A binder for this site has to cover aromatic and aliphatic side chains while also accommodating the charged and polar groups scattered among them. The target is a DUF309 domain-containing protein, and the site is mostly helical, with glutamates along one stretch and lysines and arginines along another.

Target sequence: MKKAAPRRTARCDDAPPAELLHGIEEFNRQEFFEQHETLEGIWMHEPDAVRYLYQGILQIGVGFYHWRRGNWRGAVAKLGHGLGKLEAYRPICMTIDIERLITETTALLEELQYRGPTDLPAFPPPGLPRVHRITKST

Starting minibinder, 87 residues: MSNEELKEFLRSLYFDIDDEVKSEEEVEEVKSFIKELKEEVKEELKRLKKEGSESDSKRIEVLRFANAYLDFSNEDLDDLSEFLRSQ

This is the structural model for those sequences.
Amino acid sequence: MKKAAPRRTARCDDAPPAELLHGIEEFNRQEFFEQHETLEGIWMHEPDAVRYLYQGILQIGVGFYHWRRGNWRGAVAKLGHGLGKLEAYRPICMTIDIERLITETTALLEELQYRGPTDLPAFPPPGLPRVHRITKST
Amino acid sequence: MSNEELKEFLRSLYFDIDDEVKSEEEVEEVKSFIKELKEEVKEELKRLKKEGSESDSKRIEVLRFANAYLDFSNEDLDDLSEFLRSQ
């Protein structure tokens, strides 16, 4: 039996839960350990495949946590894991600009891989992503 | 182990595998430990579903969290093993 996998569902058309917005605020303040705890809470109770949206964002934050700590291997692994999960939710899911997060994070992951484990750039790197929302109010 | 102690342990394991596990032998040791812990979680979940009360719902939630978190740690260990073989 194959493991459950990320896939887009009708839940992507829903408004984001309040705890998702809270975790995003923590991510955007570079509080990566705190965002991990917040997103765990909603991920653990979500039976729909949209739970991998939460896990994908969570893993990108953990990747930046490792980068800040000087752990190249952890950063590359977690950024890659998170990006792999978010692919199913592009371009937008729950009003979140997934396309932009993927694009900006991929650029940084490619930079890490190009520079290699002995040349880890200082944190925060130029172009550190924020999680953005696309508003429909116009 | 209390709910809080279990959560803290699982988070520490998940975050720190890439820092603390440096050889294929250590990968296998941690995978064996995770296998044992998953079995304990599974057995406690079975017991609580049969014999538990409504006051156990928080513990059941934490045990489901633990099972999912251990799967993530196994995924990290698989990636780490591949990395170590490529050195």

All structures and outcomes here are computed by a structure prediction model, not measured, and real binding may differ. Each mutant is made from the template, meaning the best design so far, and edits always refer to binder residues.

## Mutant 1: positions 19, 49 and 68

According to the prediction, the mutant with D19->E, K49->R and A68->D binds better than the starting design, and it becomes the template. In helix 3, A68 rests against target W43, whereas D68 forms a salt bridge with target R51. In helix 1, D19 bonds to target R69 and N71, but E19 only grazes R69. Position 49 makes no lasting contact. The new charge pair is a plausible source of the gain, though no edit is isolated.

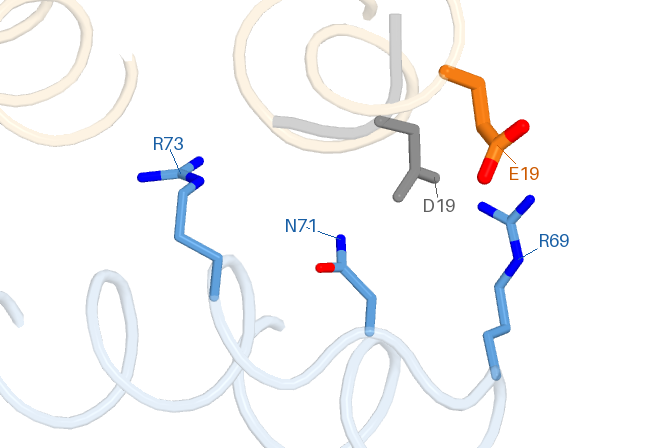
D19->E near target R69, N71 and R73, with the old side chain gray, the new one orange and target residues blue. Here and below, any dashes link polar atoms that lie close in one sampled model; only those that persist from model to model count as bonds in the text.

## Mutant 2: positions 14 and 65

What Y14->H and F65->L produce is much weaker predicted binding, so the template stays. Binder Y14 hydrogen-bonds to target Q55 and Q59 and lies against L58 and K78, while binder F65 covers target E40, W43 and M44. The mutant cannot be placed reliably, so its contacts are unknown. Shrinking both aromatics may remove too much packing.

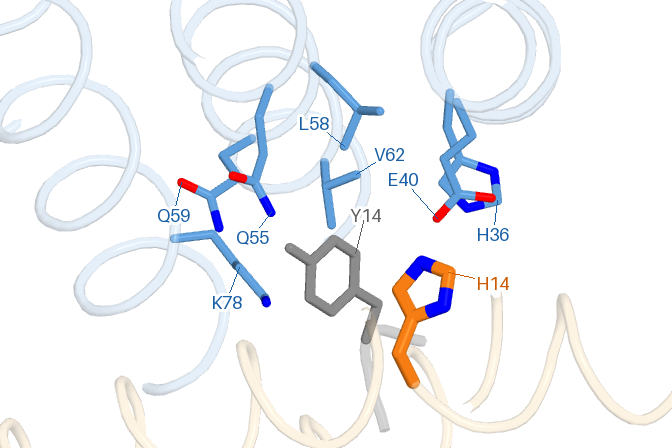
Y14->H among target residues including Q55, L58, Q59 and K78.

## Mutant 3: positions 7 and 72

K7->R with F72->M makes predicted binding stronger, and both are kept. In helix 1, K7 only brushes target M44, while R7 settles against it and pairs with target E40. In helix 3, F72 meets target Y52, Q55 and K85, whereas M72 meets W43, Q55 and Q59. Arginine's reach and methionine's flexibility could each improve the fit.

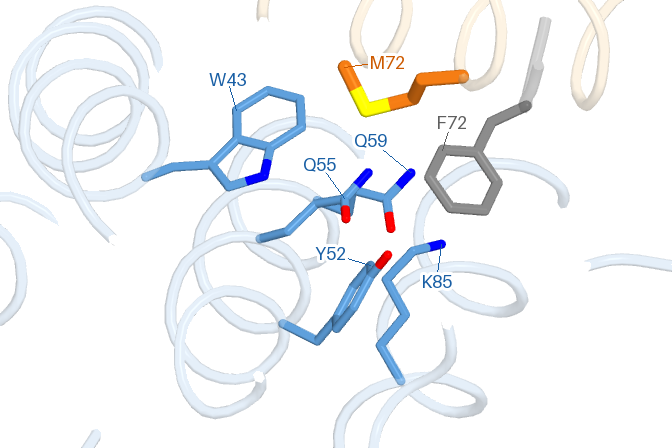
F72->M with target W43, Y52, Q55, Q59 and K85.

## Mutant 4: position 8

Applied to the template, E8->K favors binding in the model and is carried forward. Neither side chain holds a contact with the target. In the starting design, however, binder E8 lies near target E37, so reversing its charge may make helix 1 a better electrostatic match for the acidic stretch.

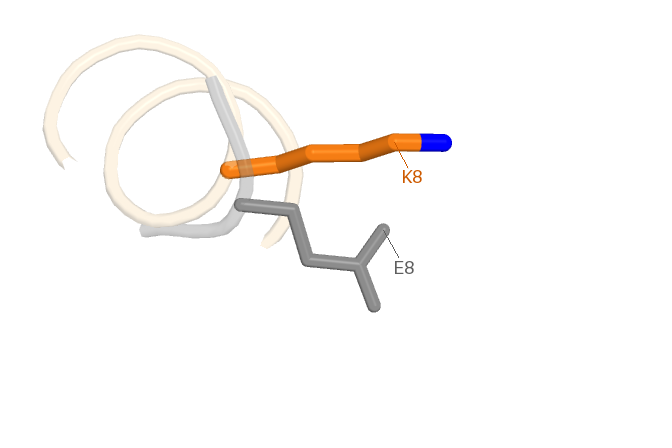
E8->K, with no target residue close enough to draw.

## Mutant 5: positions 19 and 69

The binder with E19->T and Y69->L is expected to bind far less avidly than the template, and is set aside. Binder E19 pairs with target R69, and binder Y69 hydrogen-bonds to target H36 while touching E40 and W43. No dependable arrangement emerges for the mutant. Threonine lacks the charge and leucine lacks the ring and hydroxyl, so either edit could be responsible.

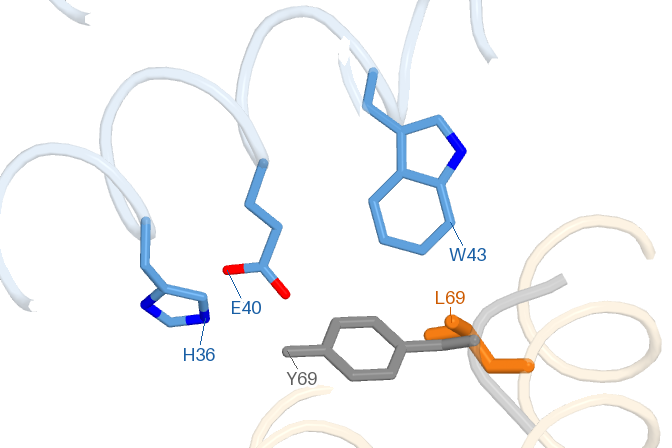
Y69->L with target H36, E40 and W43.

## Mutant 6: positions 18, 34 and 67

According to the prediction, the mutant with D18->V, I34->V and N67->D binds better than the template, which it replaces. D18 makes polar contacts with target N71 and R73. V18 instead nestles against target H66, G74 and K78, with a backbone hydrogen bond to N71, suggesting that a compact nonpolar group suits this spot. D67 adds a salt bridge to target K3 and may share the credit, while position 34 stays off the interface.

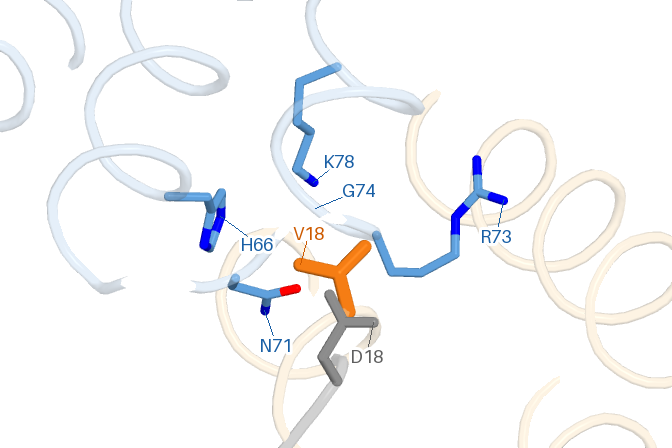
D18->V with target H66, N71, R73, G74 and K78.

## Mutant 7: positions 14 and 61

What Y14->E and E61->Q produce is far weaker computed binding, and neither is kept. E14 gives up the tyrosine's contact with target H36 and V62, but still hydrogen-bonds to Q59 and gains a salt bridge with K78. Q61, in helix 3, engages target H45 much as E61 does, though without the charge. These contacts do not readily explain so large a drop.

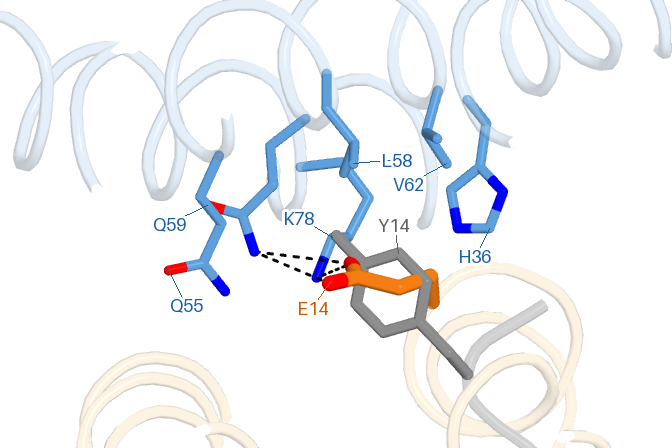
Y14->E among target residues including H36, Q59, V62 and K78.

## Mutant 8: positions 30, 58 and 61

Combining V30->N, K58->E and E61->Q makes modelled binding much weaker, leaving the template unchanged. Q61 trades the hydrogen bond to target H45 for bonds to the backbone of target M44 and E46. E58 comes just within reach of H45, and position 30 has no target partner before or after. Binder Y14 also loses its hold on target H36, Q59 and V62, so the disturbance appears to spread beyond the edited positions.

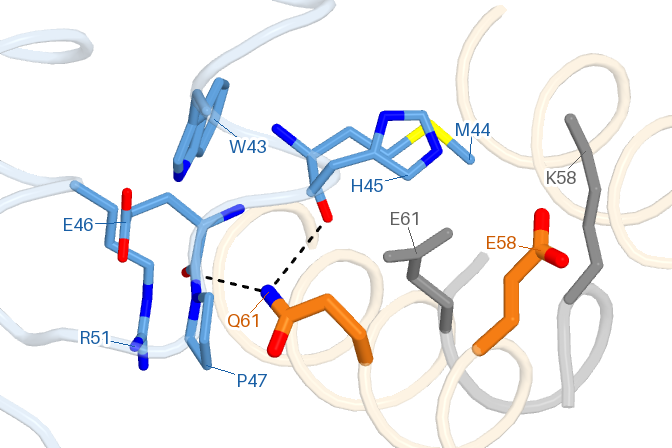
E61->Q and K58->E near target residues including M44, H45, E46 and P47.

## Mutant 9: positions 20, 70 and 79

Applied to the template, E20->K, L70->A and D79->A strongly disfavor predicted binding and are dropped. D79, in helix 3, hydrogen-bonds to target H81, which A79 hardly reaches. Positions 20 and 70 engage the target in neither design. The lost bond may matter, but trimming L70 could also loosen the binder's own fold.

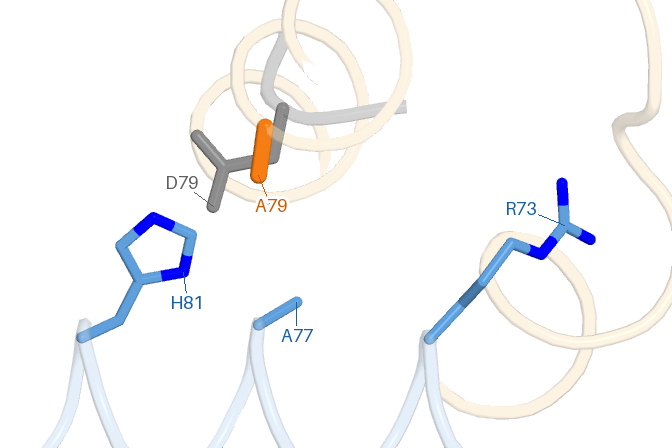
D79->A with target R73, A77 and H81.

## Mutant 10: positions 19, 71 and 83

The binder with E19->R, D71->F and F83->L is predicted to bind much less avidly, so the template stands. Binder E19 and D71 pair with target R69 and K3 respectively, and binder F83 lies against target W72 and R73. The mutant's placement is too uncertain to assign contacts. Removing both acids and bringing an arginine toward R69 probably spoils the charge match, and the smaller residue at 83 may add to the cost.

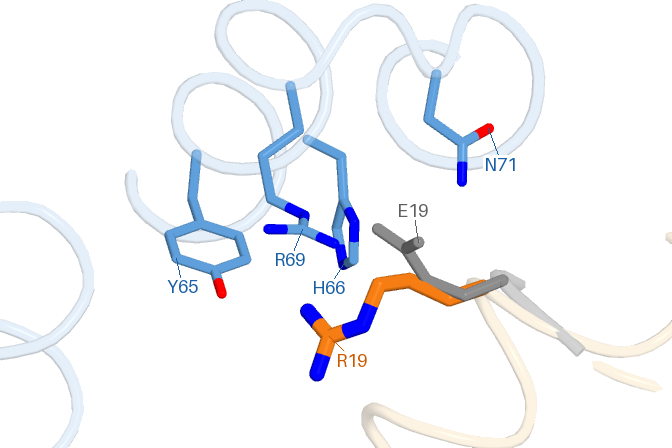
E19->R, laid onto the template's pose, with target Y65, H66, R69 and N71.

## Mutant 11: position 30

According to the prediction, the V30->N mutant binds far worse than the template, and it is discarded. Neither residue at this helix 2 position has a stable target contact, yet binder Y14 loses its bond to target Q59 and binder V18 leaves target K78. Polar asparagine may disrupt internal packing that positions helix 1. This edit alone could also account for mutant 8.

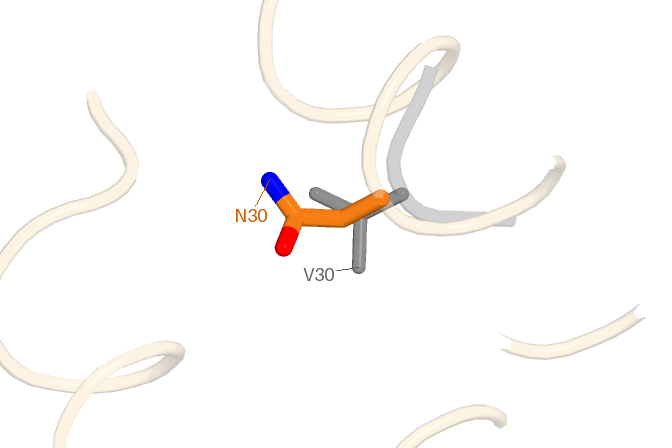
V30->N, with no target residue near enough to show.

## Mutant 12: positions 14 and 55

What Y14->E and S55->E produce is essentially unaltered predicted binding, and the template is retained. E14 loses the tyrosine's contacts with target Q59 and V62 but hydrogen-bonds to H36 and forms a salt bridge with K78, which may compensate. Position 55 remains without a partner. Since E14 is tolerated here, suspicion in mutant 7 shifts toward E61->Q, although that edit is not tested alone.

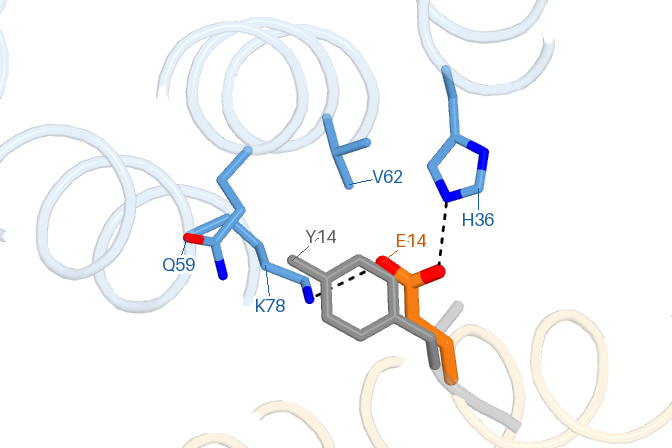
Y14->E with target H36, Q59, V62 and K78.

## Mutant 13: positions 62 and 73

V62->F with S73->L makes computed binding stronger, giving a new template. V62 scarcely reaches target M44, whereas the larger F62 presses against it, and aromatic rings generally pair well with methionine. Position 73 has no target partner either way, but leucine may stabilize helix 3. Binder D68 also gains hydrogen bonds to target W43 and Y52. The contributions of the two edits cannot be separated.

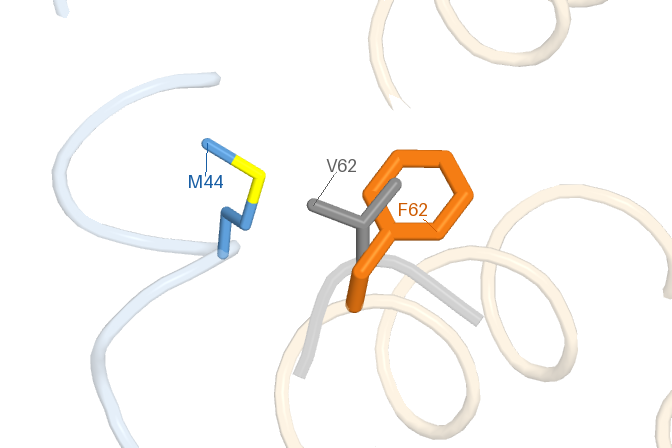
V62->F beside target M44.

## Mutant 14: positions 49, 64 and 72

Applied to the template, R49->E, R64->N and M72->F disfavor binding in the model and are not adopted. R64, in helix 3, hydrogen-bonds to the backbone of target M44 and E46 and lies along P47 and R51, all of which the shorter N64 forfeits. E49 loses a marginal contact with target M1. F72 keeps the methionine's partners and adds target L58 and K85, so the loss at 64 seems the likeliest cause.

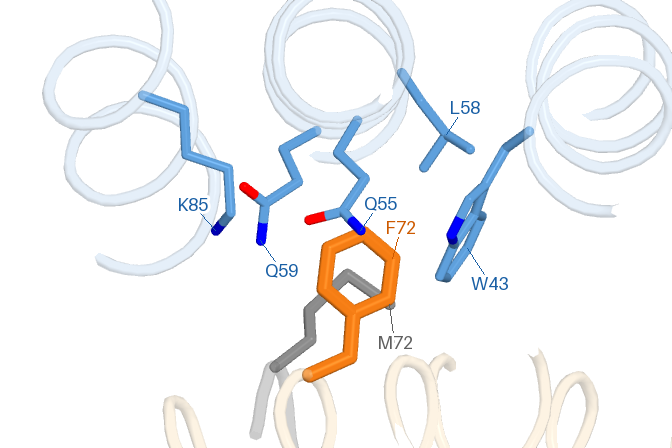
M72->F with target W43, Q55, L58, Q59 and K85.

## Mutant 15: positions 7 and 64

The binder with R7->K and R64->N is expected to bind far less avidly than the template, which stays. K7 keeps the positive charge but loses the salt bridge to target E40 and most of the contact with M44. N64 again lets go of the target around E46 and P47. Both positions may depend on arginine's length and its broad hydrogen-bonding head.

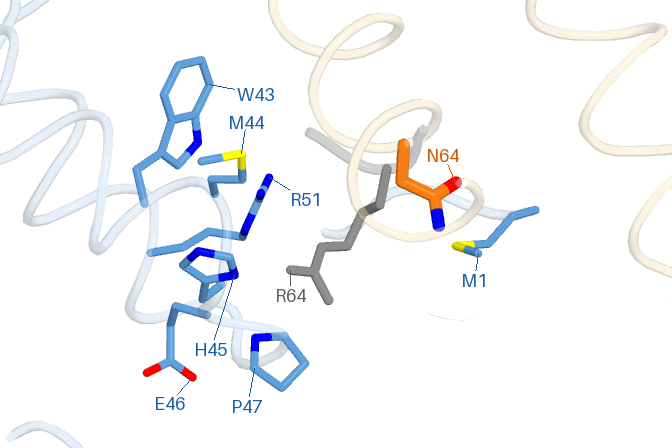
R64->N near target residues including M44, E46, P47 and R51.

## Mutant 16: positions 7, 19 and 72

According to the prediction, the mutant with R7->L, E19->Q and M72->L binds far worse, and it is not kept. L7 cannot form the salt bridge to target E40. Q19 only skims target R69 and N71, where E19 bonds to both and to H66. L72 retains target W43 and Q55 but misses Q59. Losing charge pairs at both ends of helix 1 is a reasonable explanation, though the branched leucine at 72 may contribute.

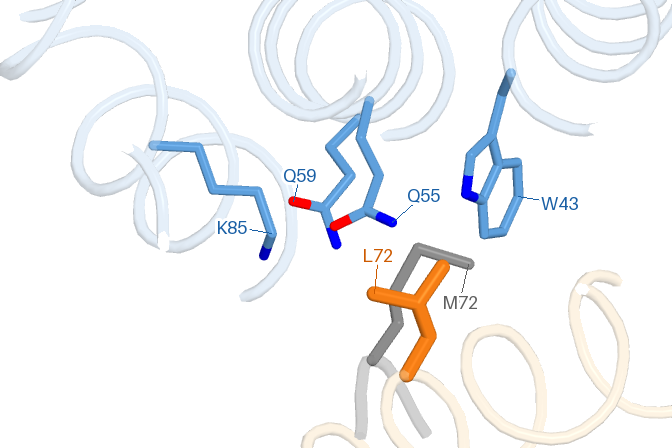
M72->L with target W43, Q55, Q59 and K85.

## Mutant 17: positions 14 and 19

What Y14->V and E19->P produce is much weaker modelled binding, so the template holds. V14 falls short of target V62 and K78, which the tyrosine covers. P19 replaces the glutamate's bonds to target H66, R69 and N71 with faint contact at H66 and N71. Proline may also distort helix 1, consistent with binder F15 and V18 losing contacts too.

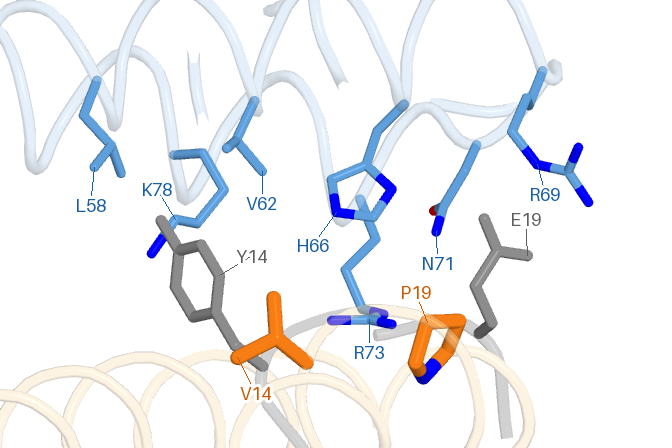
E19->P and Y14->V among target residues including V62, H66, R69, N71 and K78.

## The resulting design

The best design overall is mutant 13, predicted to bind far better than the start, with a confidently modelled interface. It carries K7->R, E8->K, D18->V, D19->E, I34->V, K49->R, V62->F, N67->D, A68->D, F72->M and S73->L.

Final sequence: MSNEELRKFLRSLYFDIVEEVKSEEEVEEVKSFVKELKEEVKEELKRLRKEGSESDSKRIEFLRFADDYLDMLNEDLDDLSEFLRSQ

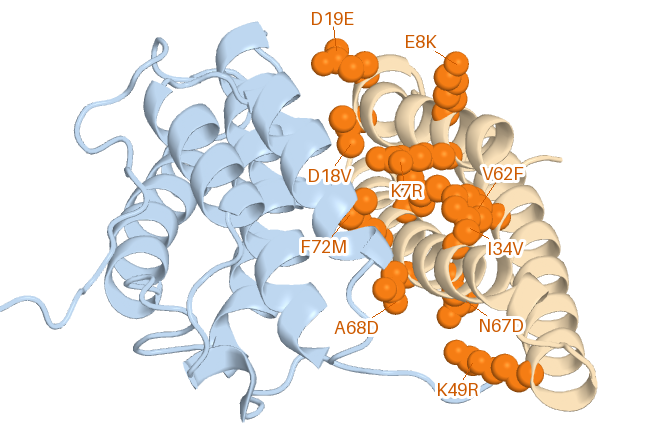
The whole final complex, with the target pale blue, the binder pale orange and side chains that differ from the start as orange spheres.

## What this target wants

The predictions favor an interface carried by binder helices 1 and 3, though most preferences are inferred from combined edits. On helix 1, they favor arginines at 7 and 11 facing the target's acidic E37 and E40 patch, with lysine preferred over glutamate at 8. Binder F15, never edited, covers target F33, H36, V62 and Y65. A compact nonpolar residue suits position 18, and glutamate at 19 complements target H66, R69 and N71. Tyrosine is the safest choice at 14, although glutamate can be tolerated.

On helix 3, the favored pattern is aromatics at 62, 65 and 69 and methionine at 72, gathered around target W43 and M44. Beside them, arginine at 64 reaches the target backbone, and acids at 61, 68, 75, 76 and 79 meet target H45, R51, K85, K78 and H81 respectively.

The predictions argue against shrinking the interface aromatics, shortening the arginines at 7 and 64, removing the acid at 19, 61 or 79, and placing proline in helix 1. They also favor keeping position 30 nonpolar, since asparagine there sharply weakens predicted binding without any lasting contact with the target.